# Complexin-2 and a nanobody binder: effects of successive edits

The target is Complexin-2, from Eubacterium.

Target sequence: MNKFITVYNIMLFVWHAVSEYKDRDISDDAVCEEMVRELNGICRAYPEEHEKSLVRTIATAIMEYIYEK

Starting nanobody, numbered sequentially along the chain, as is the target: QVQLQESGGGLVQAGGSLRLSCAASGGSISRYVVGWFRQAPGKEREFVAASSSSGSTTYYADSVRGRFTISRDNAKNTVYLEMNSLKPEDTAVYYCAADWGIAGDPYSESFYRFWGQGTQVTVSS

Predicted structure:
Amino acid sequence: MNKFITVYNIMLFVWHAVSEYKDRDISDDAVCEEMVRELNGICRAYPEEHEKSLVRTIATAIMEYIYEK
Amino acid sequence: QVQLQESGGGLVQAGGSLRLSCAASGGSISRYVVGWFRQAPGKEREFVAASSSSGSTTYYADSVRGRFTISRDNAKNTVYLEMNSLKPEDTAVYYCAADWGIAGDPYSESFYRFWGQGTQVTVSS
Repeated sequence: MNKFITVYNIMLFVWHAVSEYKDRDISDDAVCEEMVRELNGICRAYPEEHEKSLVRTIATAIMEYIYEK
Repeated sequence: QVQLQESGGGLVQAGGSLRLSCAASGGSISRYVVGWFRQAPGKEREFVAASSSSGSTTYYADSVRGRFTISRDNAKNTVYLEMNSLKPEDTAVYYCAADWGIAGDPYSESFYRFWGQGTQVTVSS
């Protein structure tokens, strides 16, 4: 697998998943759990630990930027 | 960013009970998987218990299963560890830790990004 294509796809999937929640209230526990569940679904699509680590890192950084002060 | 502060530690006799609290500030605890770890002198820090963000899934080390209960009160922004039937081997500094919980292993200390400063629990025989 071309690593540049892998990075591109991970960024697209994570962006798509997070952006679906832009107009929703993630302070609601059920909404937040739903978003985290979708992000974990992306991780399950990647069998290698380095790829899972990349999904986790990208998603966490974006969520910290958007939702933490 | 979220900051965690443990409290409730102290000296207790073997067989006794103690409840630890992990209070969050600067962010909502309801967003995070929260874990409890402990470290006895000269030993590696070890997993004790963890709770999913909703509290619907809980995890326990075999050494504490049936004696310790993790719970959370998201309205008070606090997670609890109720410790019953305490033994001298439970003596340690107890830490709470938190993470969004995206991939990884909640039993592993590397899973957690935010850590409290710890509270001492001493169980006398």

Every structure and every effect described here is computed, read from a structure prediction model's own score for the interface, and none has been tested in the laboratory.

## 1. W100F/G101D/A103P

This design edits three neighbouring CDR3 positions of the starting nanobody, and it is predicted to bind far worse. In the start, Trp100 packs against the target's Met63, Tyr67 and Glu68 and hydrogen-bonds to Glu68. The backbone of Gly101 bonds to Asn40, while Ala103 bonds through its backbone to Asn40 and Arg56 and rests on Cys43. With the edits, the model finds no reliable placement. Proline cannot donate a backbone hydrogen bond, which may contribute, but the three effects cannot be separated. The start remains the running best.

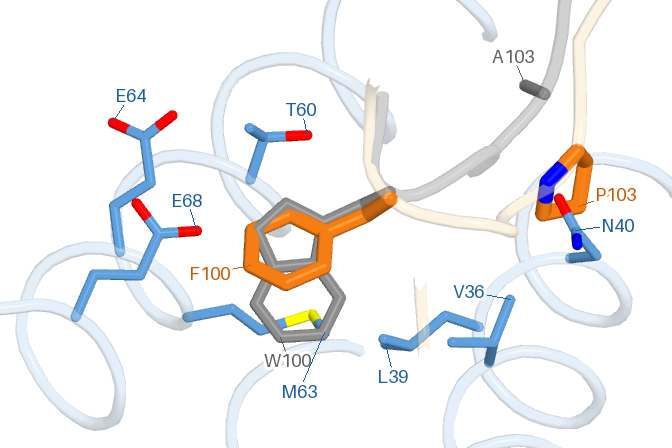
Close-up of W100F and A103P laid onto the earlier design's pose, with old side chains gray, new ones orange and target residues, including Leu39, Asn40, Met63 and Glu68, blue. Only one of the repeated predictions is pictured each time, with dashes for its possible hydrogen bonds; the discussion ignores those that don't recur across predictions.

## 2. S53A/S56G/D99R

Two CDR2 serines and a CDR3 aspartate change together here, and the modelled interface deteriorates severely. Ser53 makes only slight contact with the target's Glu33, and Ser56 has no steady contact. Asp99 is the busier residue, forming a salt bridge with the target's Arg56. No trustworthy pose emerges after the edits. Arginine at 99 would set positive charge against positive charge, a likely source of trouble, although the grouped edits leave this unproven. The start is kept.

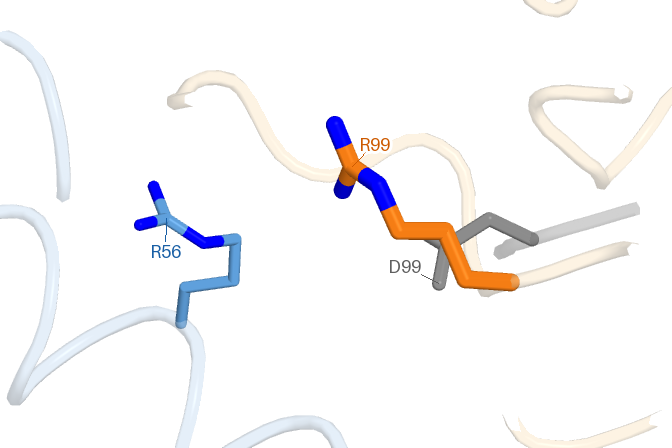
Close-up of D99R, with the target's Arg56 drawn.

## 3. A103I

Ala103, in CDR3, becomes isoleucine, and the design is predicted to bind worse. The alanine's backbone bonds to the target's Asn40 and Arg56, and its small side chain sits against Cys43. The new side chain's position is not predicted with confidence, so its contacts cannot be read. One possibility is that this version of the loop has difficulty accommodating the added bulk. The start stays in place.

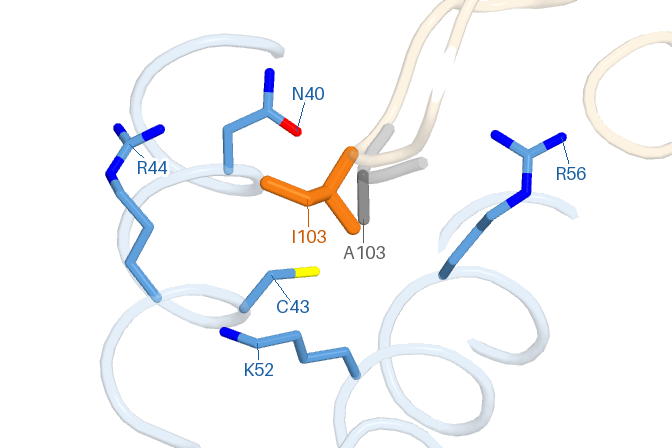
Close-up of A103I, with target residues Asn40, Cys43, Arg44, Lys52 and Arg56 drawn.

## 4. S30M

Ser30, in CDR1, is replaced by methionine, with essentially no change in the modelled interface. The serine hydrogen-bonds to the target's Asp29; methionine gives up that bond and packs against the same residue instead. Elsewhere, the binder's Phe114 gains packing against the target's Glu68. A polar contact has been exchanged for a greasy one, and the two may roughly balance. The edit is not carried forward.

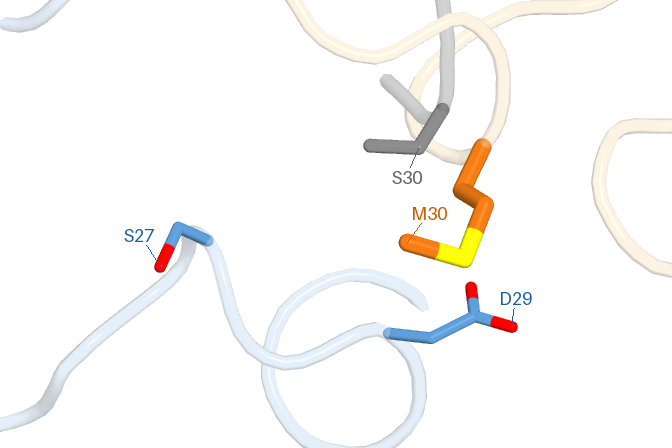
Close-up of S30M, with the target's Ser27 and Asp29 drawn.

## 5. W100R

Trp100 in CDR3 is changed to arginine, an edit that is expected to hurt. The tryptophan covers the target's Met63 and Tyr67 and both packs against and hydrogen-bonds to Glu68. The arginine has no confidently modelled position. Its positive charge could in principle suit Glu68, but it lacks the broad aromatic surface that tryptophan offers Met63 and Tyr67, which probably matters more. The running best is still the start.

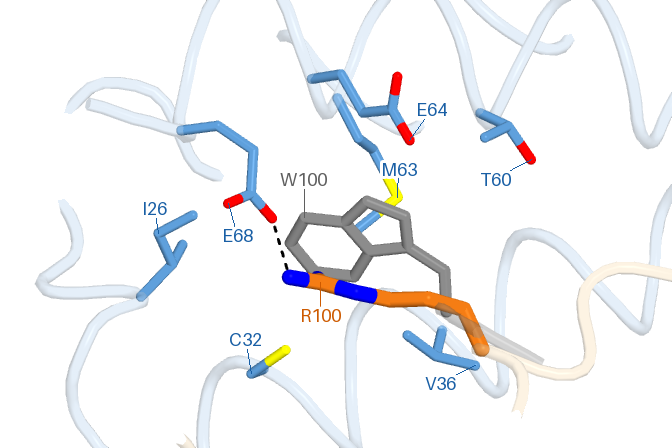
Close-up of W100R, with target residues including Cys32, Val36, Met63, Glu64 and Glu68 drawn.

## 6. I29V

The edit trims Ile29, in CDR1, to valine, and the prediction is practically unmoved. Neither side chain has a steady contact with the target. Both are greasy and similar in shape, so a neutral result is unsurprising at a position that does not touch the partner. The start is retained without this edit.

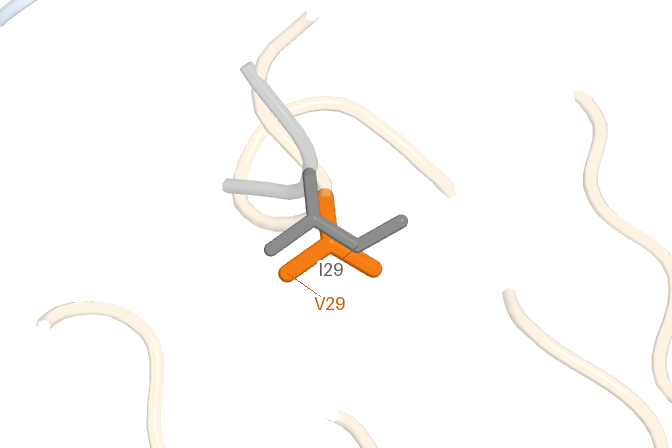
Close-up of I29V, where no target residue is close enough to be drawn.

## 7. I102N

Ile102, in CDR3, becomes asparagine, and the modelled interface deteriorates. The isoleucine packs against the target's Leu39, Ala59 and Met63, and its backbone hydrogen-bonds to Arg56. After the edit the model no longer offers a dependable pose. A polar side chain is a poor match for this largely greasy patch, which is a reasonable explanation for the loss. The start remains the running best.

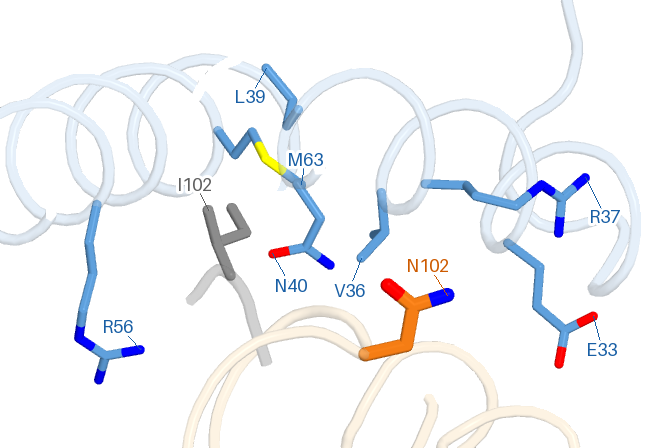
Close-up of I102N laid onto the earlier design's pose, with target residues including Val36, Leu39, Asn40, Arg56 and Met63 drawn.

## 8. Y32N/S54D/G101R

One residue in each of the three CDRs is edited, and the design is predicted to bind worse. Tyr32 hydrogen-bonds to the target's Glu68. Ser54 bonds to Glu33 through both backbone and side chain and packs against it, while Gly101 bonds to Asn40 through its backbone. The edited arrangement is not resolved with confidence. Aspartate at 54 would face the like charge of Glu33, which may weigh against it, but the share of each edit is unknown. The start carries on.

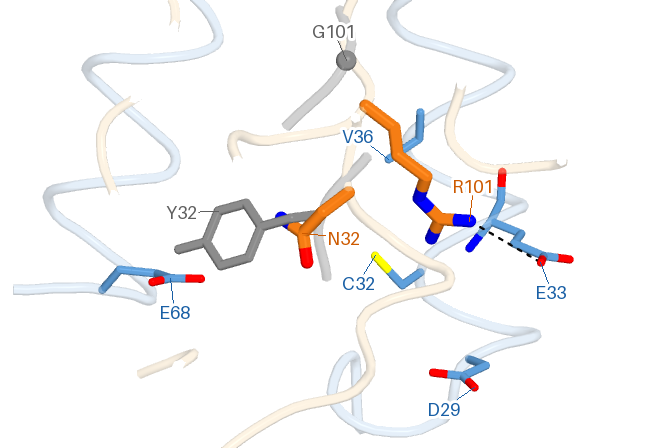
Close-up of G101R and Y32N, with target residues Asp29, Cys32, Glu33, Val36 and Glu68 drawn.

## 9. S54L

Ser54, in CDR2, is now changed alone, to leucine, and the predicted binding stays level. The serine's hydrogen bonds to the target's Glu33 disappear; leucine packs against Glu33 and Asp29 instead. The binder's Arg31 also gains packing against Ile26, and Phe114 against Glu68. These added contacts may make up for the lost polar ones. The edit is left behind, and the start is kept.

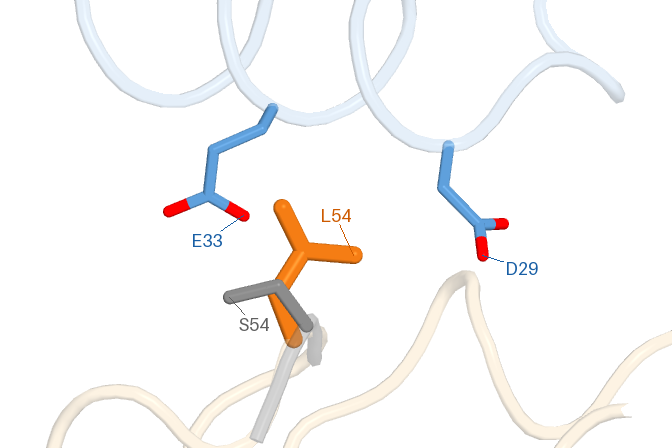
Close-up of S54L, with the target's Asp29 and Glu33 drawn.

## 10. R113G

Arg113, near the end of CDR3, is cut back to glycine, and the modelled interface holds steady. The arginine forms a salt bridge with the target's Glu64 and packs against it and Thr60; glycine has no steady contact. Trp100 picks up a hydrogen bond to Glu64 and packing against Ile26, while Ile102 packs against Arg56. Those new contacts may compensate for the missing charge pair. The start is still the running best.

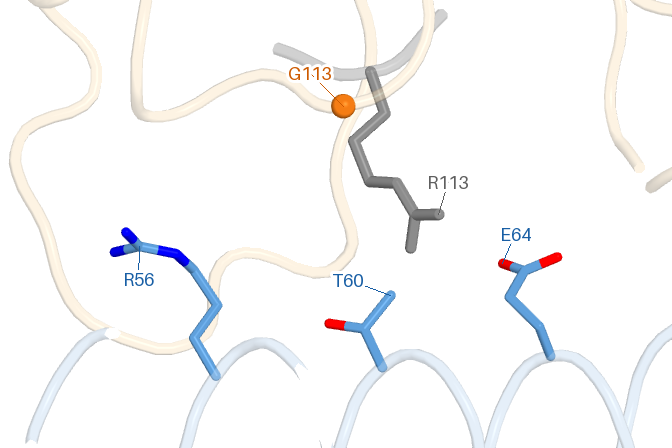
Close-up of R113G, with the target's Arg56, Thr60 and Glu64 drawn.

## 11. G101D

Gly101, in CDR3, becomes aspartate, and the modelled interface improves. The backbone bond from position 101 to the target's Asn40 is kept, and the new side chain shows no contact of its own. Around it, Trp100 gains a backbone bond to Arg56 and packing on Thr60, and Ser30 packs against Asp29. In exchange, Arg31 loses Cys32, Ala103 its backbone bond to Arg56, and Arg113 its packing on Thr60. This mixed exchange does not clearly explain the gain. The design becomes the running best.

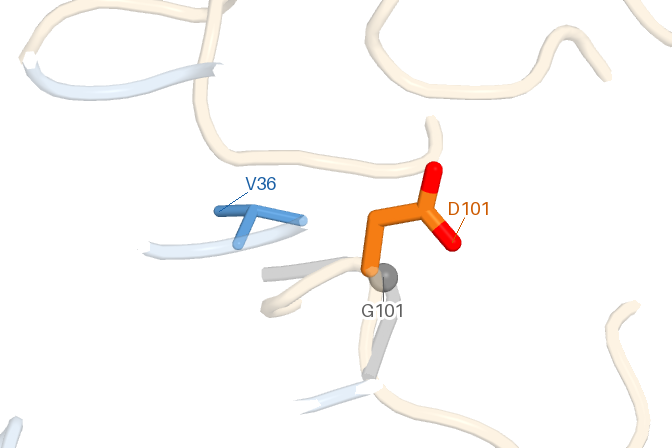
Close-up of G101D, with the target's Val36 drawn.

## 12. I102L

With Asp101 in place, Ile102 is changed to leucine, and the design is predicted to bind worse. In the running best, Ile102 packs against the target's Arg56 and bonds to it through its backbone. Leucine keeps both contacts and adds packing on Val36, Leu39 and Met63. Arg31 also regains Cys32 and bonds to the backbone of Ile26, while Ser30 loses Asp29. The contacts, if anything, look richer, so they do not account for the decline. The G101D design stays.

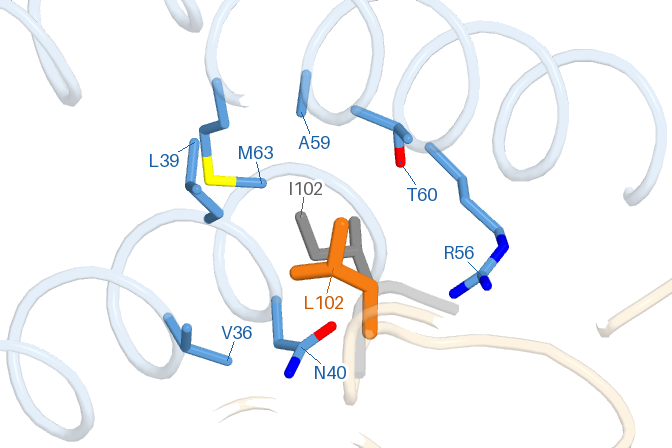
Close-up of I102L, with target residues including Val36, Leu39, Arg56, Ala59 and Met63 drawn.

## 13. I29V/S53G/A103I

Three edits, one in each CDR, are added to the G101D design, and together they are expected to help. Positions 29 and 53 have no steady target contact before or after. At 103, the backbone bond to the target's Asn40 persists, and isoleucine extends the packing from Cys43 to Asn40 and Arg44 as well. Arg31 gains Cys32 and the backbone of Ile26, and Trp100 gains Cys32; Ser30 loses Asp29 and Tyr32 its bond to Glu68. The larger greasy side chain at 103 is a plausible contributor, but the grouping prevents firm credit. All three edits are carried forward.

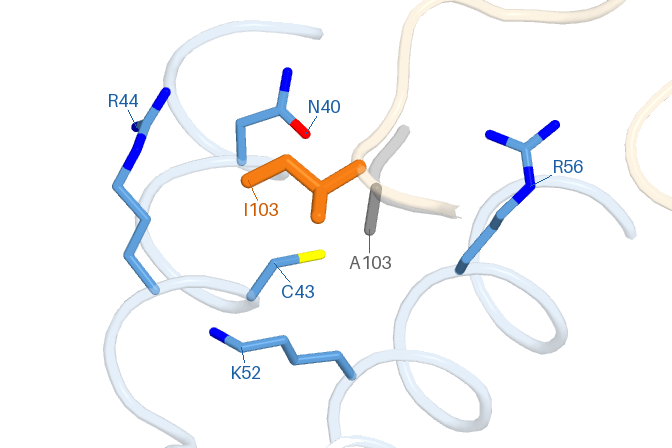
Close-up of A103I, with target residues Asn40, Cys43, Arg44, Lys52 and Arg56 drawn.

## 14. R31E/I103N/G104K

This design changes Arg31 in CDR1 and two adjacent CDR3 residues, and its predicted binding collapses. Arg31 bonds to the backbone of the target's Ile26 and packs on Cys32. Ile103 packs against Asn40, Cys43 and Arg44 and bonds to Asn40 through its backbone, while Gly104 only grazes Arg56. None of the replacements is confidently placed. Lysine at 104 would bring positive charge towards Arg56, one possible problem among three inseparable edits. The running best is unchanged.

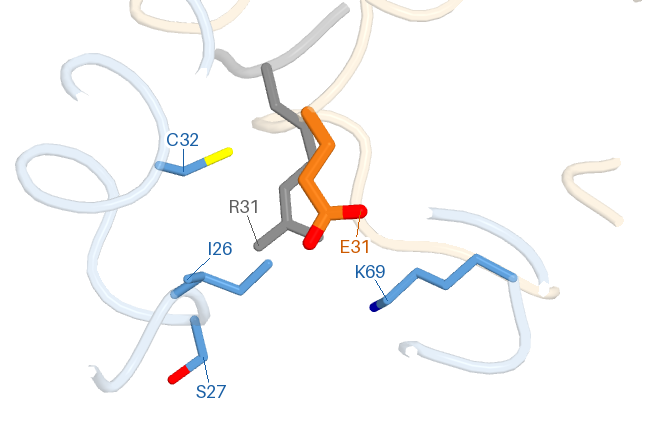
Close-up of R31E, with the target's Ile26, Ser27, Cys32 and Lys69 drawn.

## 15. R113A

Arg113 in CDR3 is shortened to alanine, and the modelled interface improves by a large margin. The arginine forms salt bridges with the target's Glu64 and Glu68; alanine makes only faint contact with Glu64. Glu68 is instead met by a salt bridge from Arg31, a hydrogen bond from Tyr32 and a backbone bond from Val2, while Trp100 loses Thr60. The likely reading is that neighbouring residues can serve the target's acidic patch without Arg113. This design is the new running best.

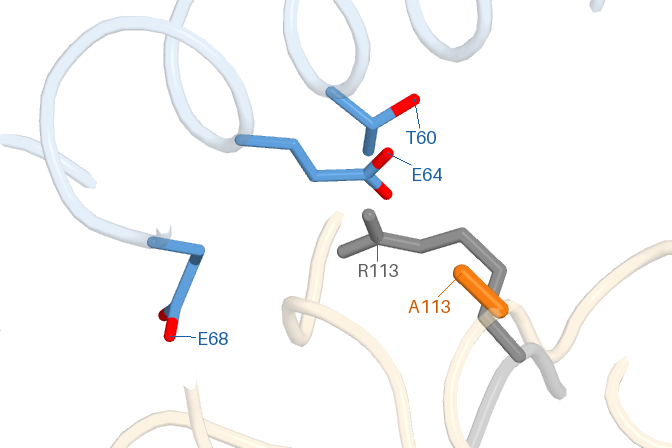
Close-up of R113A, with the target's Thr60, Glu64 and Glu68 drawn.

## 16. G104R

Gly104, in CDR3, is changed alone to arginine, and the design is predicted to bind far worse. The glycine comes only lightly near the target's Arg56. No reliable position is found for its replacement. A long, positively charged side chain beside Arg56 probably invites repulsion. The R113A design remains the running best.

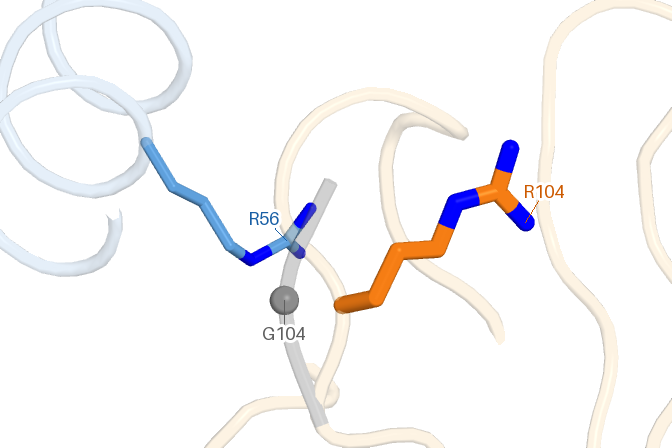
Close-up of G104R laid onto the earlier design's pose, with the target's Arg56 drawn.

## 17. I103T

Ile103, in CDR3, becomes threonine, and the modelled interface deteriorates sharply. Threonine keeps the backbone bond to the target's Asn40 and adds a side-chain bond to it, but its packing shrinks to Cys43, without Asn40 or Arg44. Further away, Val2 loses its bond to Glu68, and Trp100 loses Met35 and Tyr67 while gaining Thr60. The smaller, more polar side chain probably gives up too much greasy contact. The edit is dropped.

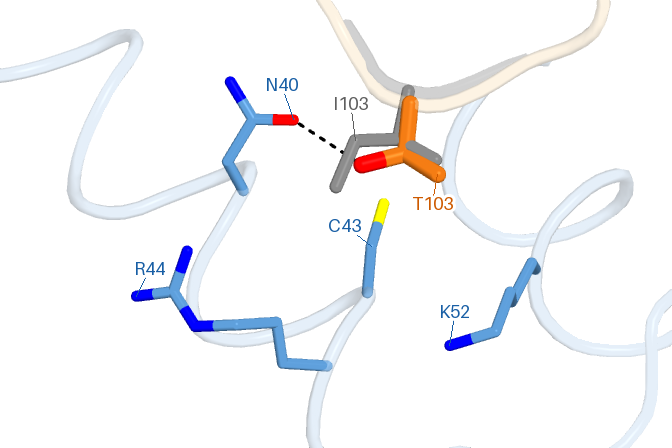
Close-up of I103T, with the target's Asn40, Cys43, Arg44 and Lys52 drawn.

## The overall best design

The overall best is the R113A design, which also carries I29V, S53G, G101D and A103I. It is predicted to bind far better than the start, with a confidently modelled interface.

Final sequence: QVQLQESGGGLVQAGGSLRLSCAASGGSVSRYVVGWFRQAPGKEREFVAASSGSGSTTYYADSVRGRFTISRDNAKNTVYLEMNSLKPEDTAVYYCAADWDIIGDPYSESFYAFWGQGTQVTVSS

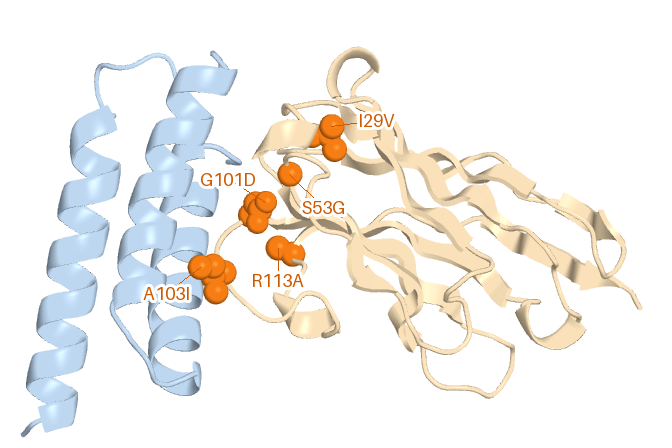
The whole final complex, with the target pale blue, the binder pale orange and the side chains that differ from the start shown as orange spheres.

## What this target wants from a binder

The predictions favor a CDR3 that lays greasy side chains along the target's helices while its backbone bonds to Asn40 and Arg56. Position 100 calls for a large aromatic: tryptophan reaches Cys32, Met35, Val36, Met63 and Tyr67 in the final model, and arginine does worse. Phenylalanine was tried only among other edits, so it remains unsettled. Position 102 favors isoleucine specifically, since both asparagine and the closely related leucine are predicted to hurt.

Position 103 depends on its surroundings. Isoleucine hurts in the starting loop but belongs to an improved group once Asp101 is present, and replacing it with threonine then costs a great deal. Aspartate is favored over glycine at 101, though the contacts do not show why.

Charge deserves care. Asp99 pairs with the target's Arg56, and its reversal features in a poor group of edits. Glycine suits 104, where arginine is strongly disfavored. Near the target's Glu64 and Glu68, Arg31 and Tyr32 supply useful polar contacts, while 113 is best kept small: glycine is neutral in the start, and alanine is much better in the later design.

Positions 29, 30 and 54 tolerate the single edits tried in the start, so they offer freedom more than gain. The things to avoid are polar replacements at 102 and 103, and added positive charge beside Arg56.